Sixteen-free

Nanobody mutations against an ascorbate-specific EIIA protein

The target is the ascorbate-specific PTS system EIIA component from Bifidobacteriaceae, or possibly one domain of it.

Target sequence: MSYFQPNGMLYVDQVSDWREAVDLVTRPLLDAGTIERGYVDAIKTSIASPGGTYIDLGGGVALAHARPESGVVSTSLSVLRVGKPFLLADDEAHPINTMFCLAAKDSNAHIDLMQSLALLLTDSGKLAALNASSNVDELAAALA

The binder is a 112-residue nanobody, which starts as: EVQLVESGGGLVQAGGSLRLSCVASGIDIEKHATAWYRQPPGNERDWVATIFGEKTFYADSVKGRFTVSRDNAKNTLYLQMNSLEPEDTATYYCWDFWDIIWGQGTLVTVSS

This is the structural model for those sequences.
């Protein structure tokens, strides 16, 4: 919650594929220096690997994360809302409209971030507001 | 080396119960978000239940029937499955969100 970076809430109408979604959601963290390129590469490798669609948390929400030794500098969070859903790993069973990027420096920070995300996903009002958002201001309001 | 080893699967009649275990080594399971997933024959892995901190969360299909829990002294994650249905037939996997690692799985077959 308090881990969002400046400009870490993004909205776009569409992406060309899931790899572009990962590039977009990780950019604010790269720009802030809270992650390194290796972290972005690790996320893409994980999604492309067998079973990598496990990060589809339901409700159109996916969690982009990898091991911290791949390139987490400091704990940080970003989110990308996409107007036209994209397919995670090009898999028709996994349409995504919101991707969170979670970079946790240690396991305590990781569990804090996961708890915040789980609360959002189990709150039908917040999830509905998230799915209806069509710009950064509405996205930020839905996540408040 | 981090390892997750599931056990407790087997054949059970519909309406029955079964308790799965996932023994972790190389990590402190208390400090990690961990979960159970299942893969029905010929299908993708589906999320079942997650435990982290003192919070538990369940897929709608298992709410009220399944309970996830943790024994920190034994470094073990559990899934208590009650009122089993044939649709619960799957290989069940333990998952650690922090280490990005799966167990080998344990097969549960629910006969009608």
């Amino acid at each position: 919650m308090s881990y969002f970076q400046p400009n870490g809430m993004l909205y776009v109408d569409q992406v060309s594929d899931w790899r572009e979604a990962v590039d977009l959601v990780t950019r604010p963290l790269l720009d802030a220096g809270t992650i390194e390129r290796g972290y972005v590469d690790a996320i893409k490798t994980s999604i492309a690997s067998p079973g990598g669609t496990y990060i589809d948390l339901g409700g159109g929400v996916a969690l982009a994360h990898a091991r911290p030794e791949s390139g987490v500098v400091s704990t940080s969070l970003s989110v990308l809302r996409v107007g036209k859903p994209f397919l995670l790993a090009d898999d028709e069973a996994h349409p995504i409209n919101t991707m969170f990027c979670l970079a946790a420096k240690d396991s305590n920070a990781h569990i804090d971030l996961m708890q915040s995300l789980a609360l959002l996903l189990t709150d039908s009002g917040k999830l509905a507001a998230l799915n209806a958002s069509s710009n950064v201001d509405e996205l930020a309001a839905a996540l408040a | 080396e981090v390892q997750l080893v599931e056990s407790g699967g087997g054949l059970v009649q519909a309406g029955g119960s079964l308790r799965l275990s996932c023994v972790a080594s190389g990590i402190d399971i208390e400090k990690h978000a961990t979960a159970w997933y299942r893969q029905p024959p010929g299908n993708e892995r589906d999320w079942v239940a997650t435990i982290f901190g003192e919070k538990t969360f369940y897929a709608d299909s298992v709410k009220g029937r399944f309970t996830v829990s943790r024994d920190n002294a034994k470094n073990t994650l559990y899934l208590q499955m009650n009122s089993l249905e044939p649709e619960d037939t799957a290989t069940y996997y333990c998952w650690d969100f922090w280490d990005i690692i799966w167990g080998q799985g344990t097969l549960v077959t629910v006969s009608s």

On the target, one side of the site is a helix bearing I111, M114, Q115, A118 and T122. The other holds Y54 and a loop running through H65, A66 and R67. The starting binder meets the helix with F52 and F57 of its CDR2 loop, while CDR3 lies against the target's Y54, H65 and R67. Numbering is sequential along each chain and follows no antibody scheme.

All structures and binding outcomes here are computed predictions, with no affinity measurements behind them. Each mutant is made from the best design so far, called the parent, and every mutation is in the binder.

1. Could F52Y with I100R cost the binder some of its grip? Yes, the predicted grip loosens, and the starting design remains the parent. There, F52 rests on the target helix and I100 on the target's R67. The mutant cannot be placed reliably, so its contacts are unknown. A hydroxyl on a greasy patch or a positive charge near arginine might be costly, but neither is tested alone.

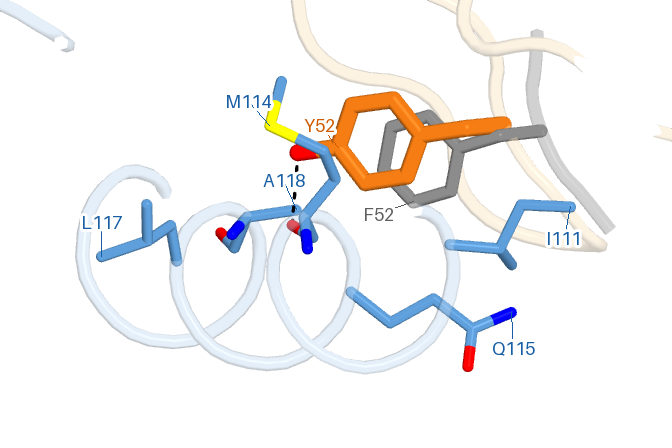
F52Y beside target residues I111, M114, Q115 and A118, with the old side chain gray, the new one orange and the target's residues blue. Only one of the repeated predictions is pictured each time, with dashes for its possible hydrogen bonds; a bond that most other predictions lack is treated as absent in the text.

2. Is it true that F52M leaves binding unaffected? No, predicted binding rises, and this mutant becomes the parent. Methionine reaches the same target residues as phenylalanine: I111, M114, Q115 and A118. Its flexible chain may fit the helix more comfortably than a rigid ring. The gain comes even though the binder's D99 loses its salt bridge to target R67.

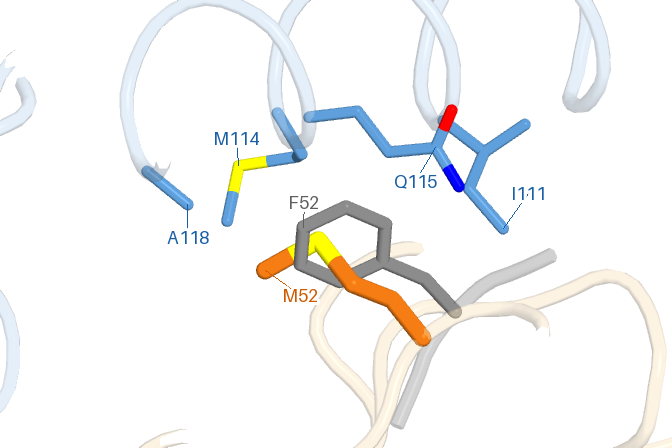
F52M with target residues I111, M114, Q115 and A118.

3. What do F57Y and I100S together do to affinity? They sharply reduce predicted affinity, and both are dropped. In the parent, F57 lies against target A118 and T122, and I100 against target H65 and R67. Both mutations add a hydroxyl where the contact was nonpolar, and serine also removes bulk. Either could hurt, but no dependable model of the complex emerges to show how.

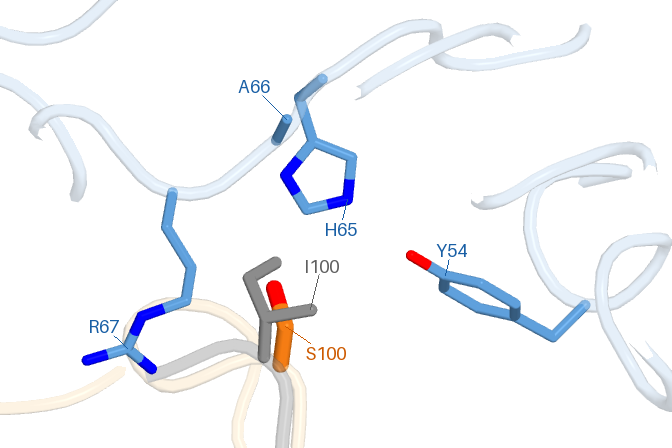
I100S with target residues Y54, H65, A66 and R67.

4. Would a mutant carrying F97L and I100V bind better or worse than the parent? Far worse, by prediction, so the parent stays. Its F97 touches target Y54, H65 and M114, with its I100 close by on H65 and R67. The replacements are still hydrophobic but smaller, so they may leave gaps. That is only an inference, since the mutant's position on the target is uncertain.

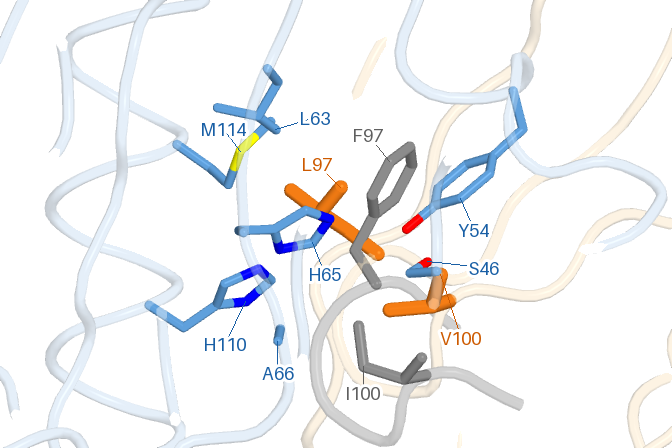
F97L and I100V among target residues including Y54, L63, H65 and M114.

5. How does H32Q fare against the parent? It is predicted to fare worse and is set aside. Histidine and glutamine alike only graze target S107 and I111 from this CDR1 position. Elsewhere, the binder's F97 loses contact with target Y54, and the bonds to target R67 rearrange. The local contacts do not explain the loss.

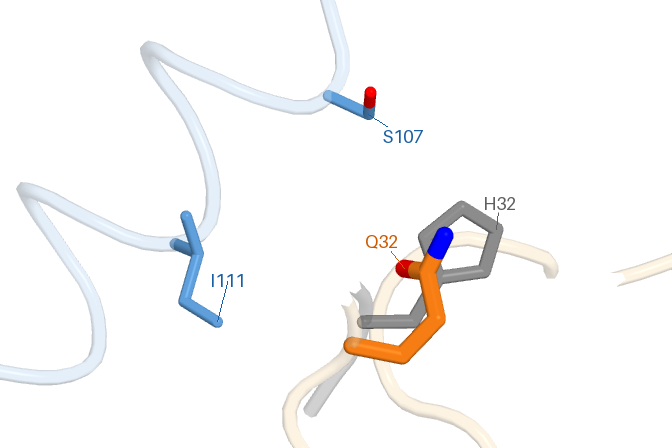
H32Q with target residues S107 and I111.

6. Are A33L and I100N predicted to strengthen or weaken binding? They are predicted to weaken it greatly, and neither is kept. The parent's A33, in CDR1, already touches target M114, so leucine may lack room. Asparagine meanwhile replaces a hydrophobic contact to target H65 and R67 with a polar amide. The mutant has no trustworthy placement, and the cause stays open.

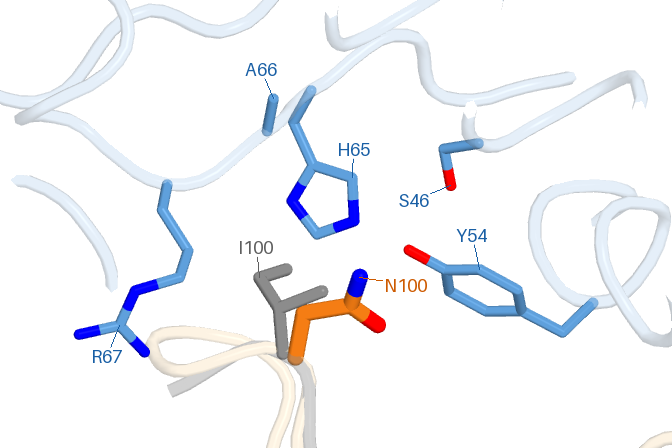
I100N, laid onto the parent's pose, near target residues Y54, H65, A66 and R67.

7. Could M52L with G53V loosen the binder's hold? No, the modelled hold stays about the same, and the parent is retained. Leucine keeps methionine's contacts with target I111, M114 and Q115 but loses A118. Next door in CDR2, valine settles against target I111, which glycine only brushed. A small loss and a small gain may cancel.

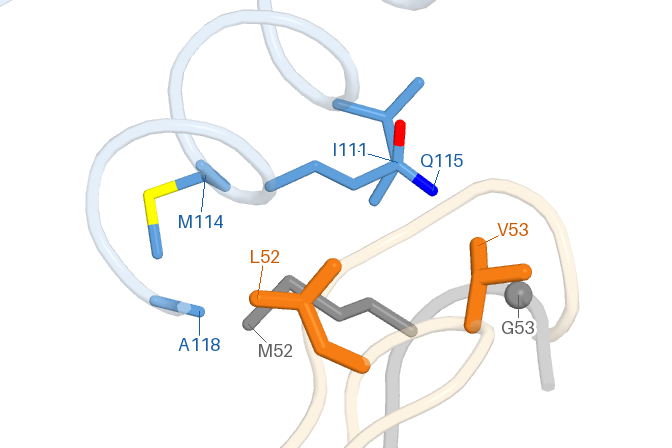
M52L and G53V with target residues I111, M114, Q115 and A118.

8. Would M52I with F57I leave binding unchanged? No, binding is expected to rise, and both mutations enter the parent. I52 touches only M114 and Q115 of the target in this model, while I57 keeps target A118 and T122 and adds L121. Branched aliphatic chains may suit this helix, though neither mutation can be credited alone. The binder's CDR3 contacts shift just as they did with H32Q, so that shift is a poor guide to outcome.

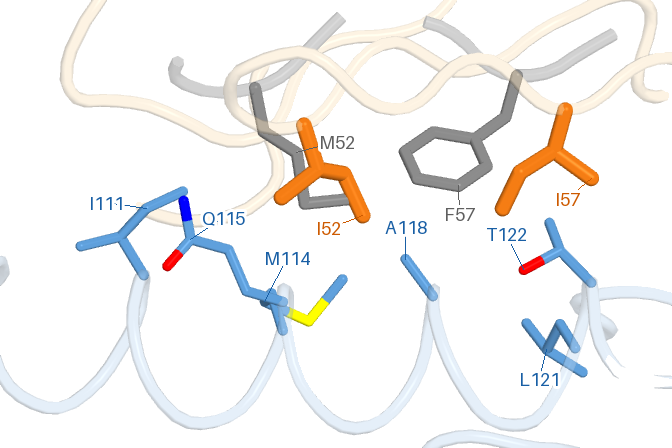
M52I and F57I with target residues I111, M114, Q115, A118, L121 and T122.

9. What does T56V do to affinity? It leaves predicted affinity about where it was and is not carried forward. The mutation swaps a hydroxyl for a methyl in CDR2. Both side chains merely skim target T122, which probably explains why their polarity matters so little.

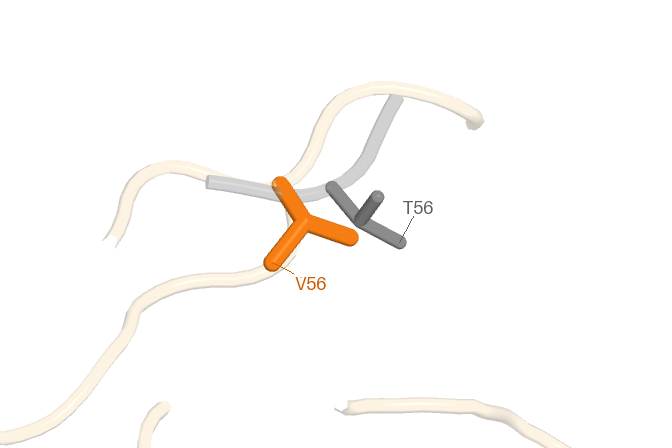
T56V, with no target residue near enough to be drawn.

10. If you ordered the I100H mutant, should you expect better or worse binding? Better, according to the prediction, and it becomes the parent. Isoleucine touches target A66 and R67, and histidine adds target H65 and a backbone hydrogen bond with R67. The binder's D99 trades its salt bridge to R67 for a backbone hydrogen bond, while its W98 loses one. The flat, polar ring may fit this loop better, though no single bond is shown to be responsible.

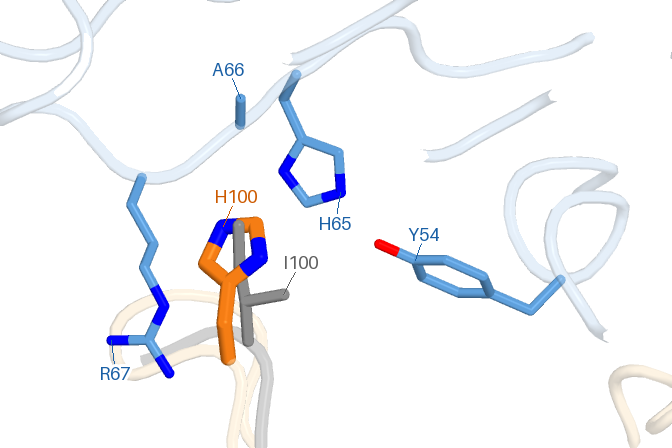
I100H with target residues Y54, H65, A66 and R67.

11. How does the pairing of I52V and K55V compare with the parent? It fares far better in predicted binding, and both mutations are kept. In this parent's model, I52 reaches target I111, M114, Q115 and A118, and valine retains all but A118. At CDR2 position 55, valine keeps lysine's contacts with target A118 and L119 and adds Q115. Replacing a long, charged chain on a largely nonpolar surface plausibly helps, but the gain belongs to the pair.

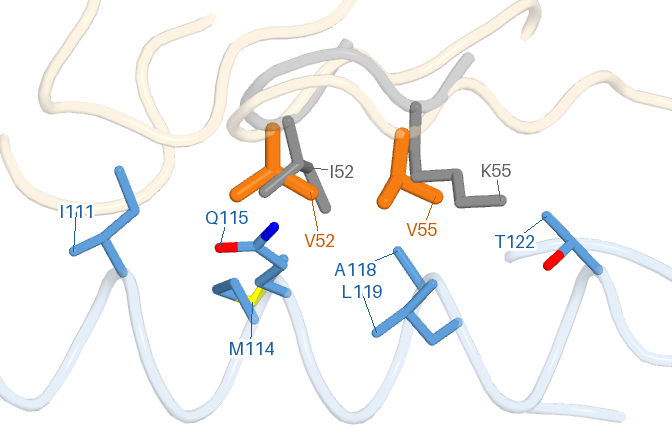
I52V and K55V with target residues including I111, M114, Q115, A118 and L119.

12. Is A33I with I57F predicted to strengthen or weaken binding? It is predicted to weaken it severely, so the parent stands. F57 meets the same target residues as isoleucine: A118, L121 and T122. I33 extends beyond target M114 to H110 and I111, while the binder's V52 loses I111 and gains A118. Crowding at position 33 would fit both this result and the A33L mutant, although the restored ring may contribute. Touching more residues need not mean fitting better.

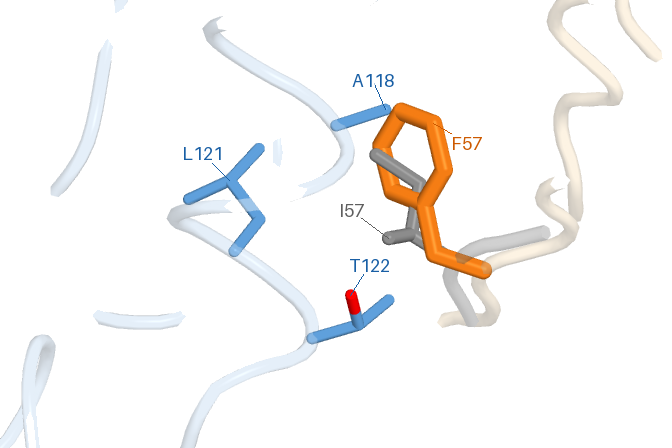
I57F with target residues A118, L121 and T122.

13. Could T56H cost the binder some grip? No, the computed grip is much as before, and the parent keeps threonine. Like threonine and valine, histidine hardly reaches target T122, suggesting that this position lies at the margin of the interface.

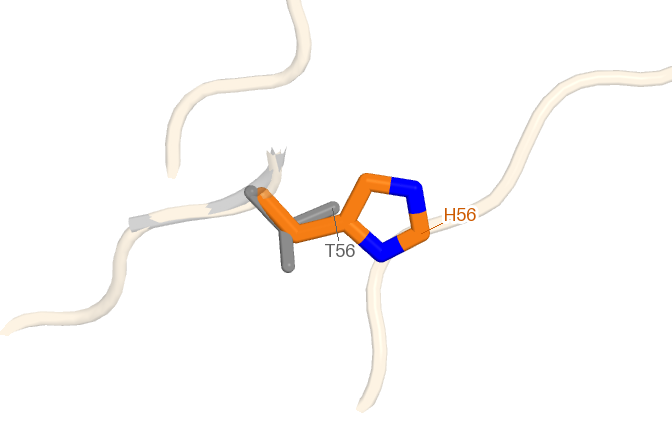
T56H, with no target residue within drawing distance.

14. Is it true that I57L with H100R leaves binding unaffected? Yes, predicted binding is essentially unaffected, and neither is adopted. Leucine holds target L121 and T122 but loses A118. Arginine gives up histidine's backbone bond to target R67 and forms hydrogen bonds with target S46, Y54 and H65. Its positive charge sits close to that of R67, which may offset those gains. Arginine's tolerance here casts some suspicion on F52Y in the first mutant, though the parents differ.

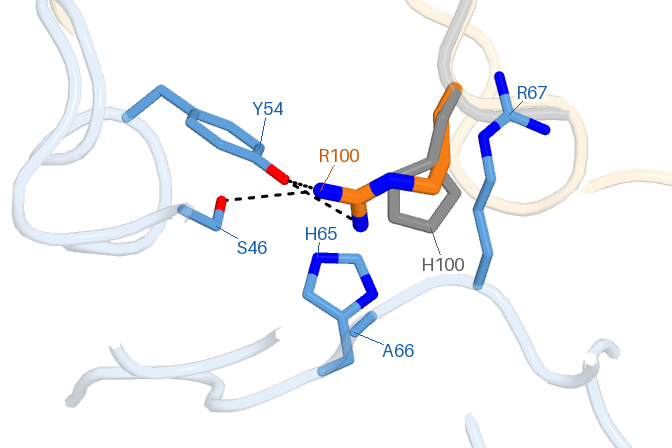
H100R with target residues S46, Y54, H65, A66 and R67.

15. What do I57L and F97W do to affinity? They leave modelled affinity roughly alone, and the parent is unchanged. Leucine again loses target A118. Tryptophan keeps phenylalanine's contacts with target L63, H65 and M114 and adds target Y54 and L57, while the binder's H100 loses its contact with H65. There seems to be room for a larger ring, without a net benefit in this pairing.

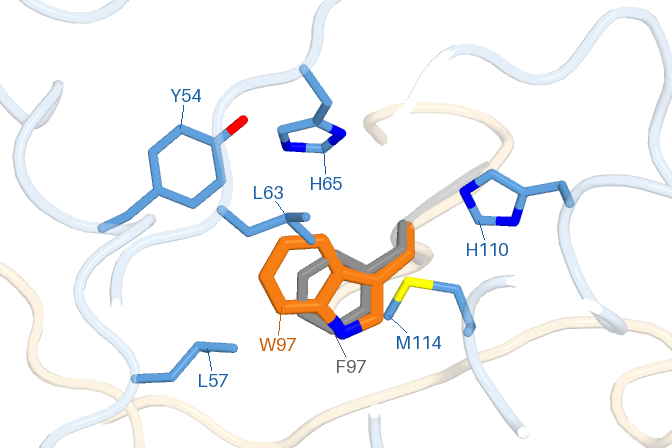
F97W with target residues Y54, L57, L63, H65, H110 and M114.

16. Does the H100L mutant bind better or worse than the parent? Neither: predicted binding is about the same, and histidine stays. Leucine still lies against target A66 and R67 but loses H65 and the backbone hydrogen bond. Its neighbours may compensate, as the binder's W98 takes over a backbone bond to R67 from D99 and its F97 regains target Y54. Histidine's own hydrogen bond therefore looks dispensable.

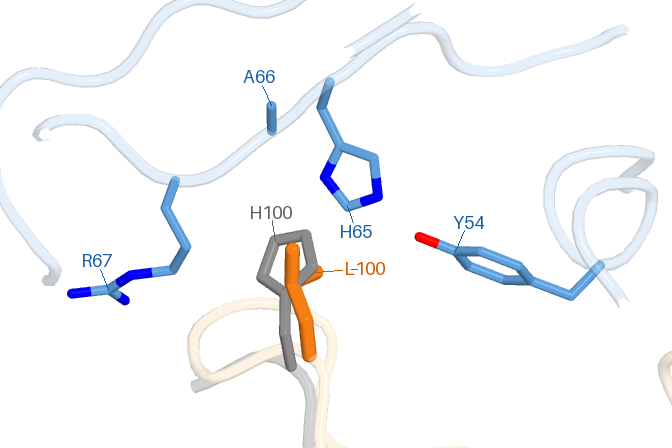
H100L with target residues Y54, H65, A66 and R67.

The best design overall is mutant 11, which carries F52V, K55V, F57I and I100H. It is predicted to bind far better than the starting design, and its interface is modelled with confidence.

Final sequence: EVQLVESGGGLVQAGGSLRLSCVASGIDIEKHATAWYRQPPGNERDWVATIVGEVTIYADSVKGRFTVSRDNAKNTLYLQMNSLEPEDTATYYCWDFWDHIWGQGTLVTVSS

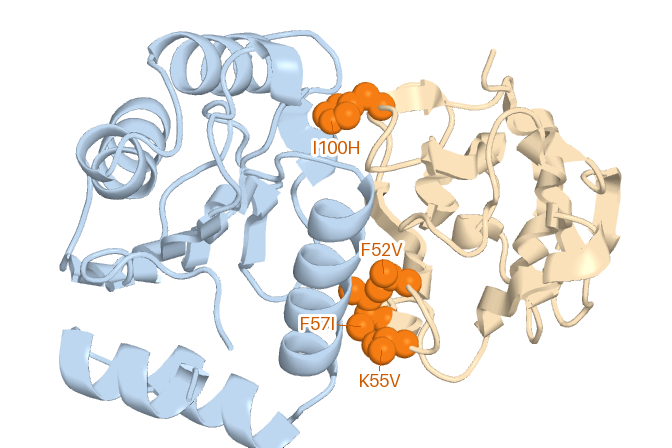
The whole final complex, with the target pale blue, the binder pale orange and the side chains that differ from the start as orange spheres.

So what does this target want? Along its helix from I111 to T122, the predictions favor compact, branched hydrophobic side chains in the binder's CDR2: valine at 52 and 55, and isoleucine at 57, where leucine also appears tolerable. Binder position 56 is indifferent to the residues tried.

In CDR3, the predictions favor an aromatic residue at 97, against target L63, H65 and M114. At 100, beside the target's H65 to R67 loop, they prefer histidine to isoleucine. Leucine does about as well as histidine, as does arginine when paired with I57L. The binder's Y37, W95 and W102 contact target Y54, and its W98 lies against target P68 and H110, though no mutant tests these four positions.

The predictions argue for keeping the binder's H32 and a small residue at 33. They also counsel caution over tyrosine at 52 or 57, leucine at 97, and serine, valine or asparagine at 100. Apart from H32, each of these warnings rests on double mutants, so the partner mutation may share the blame.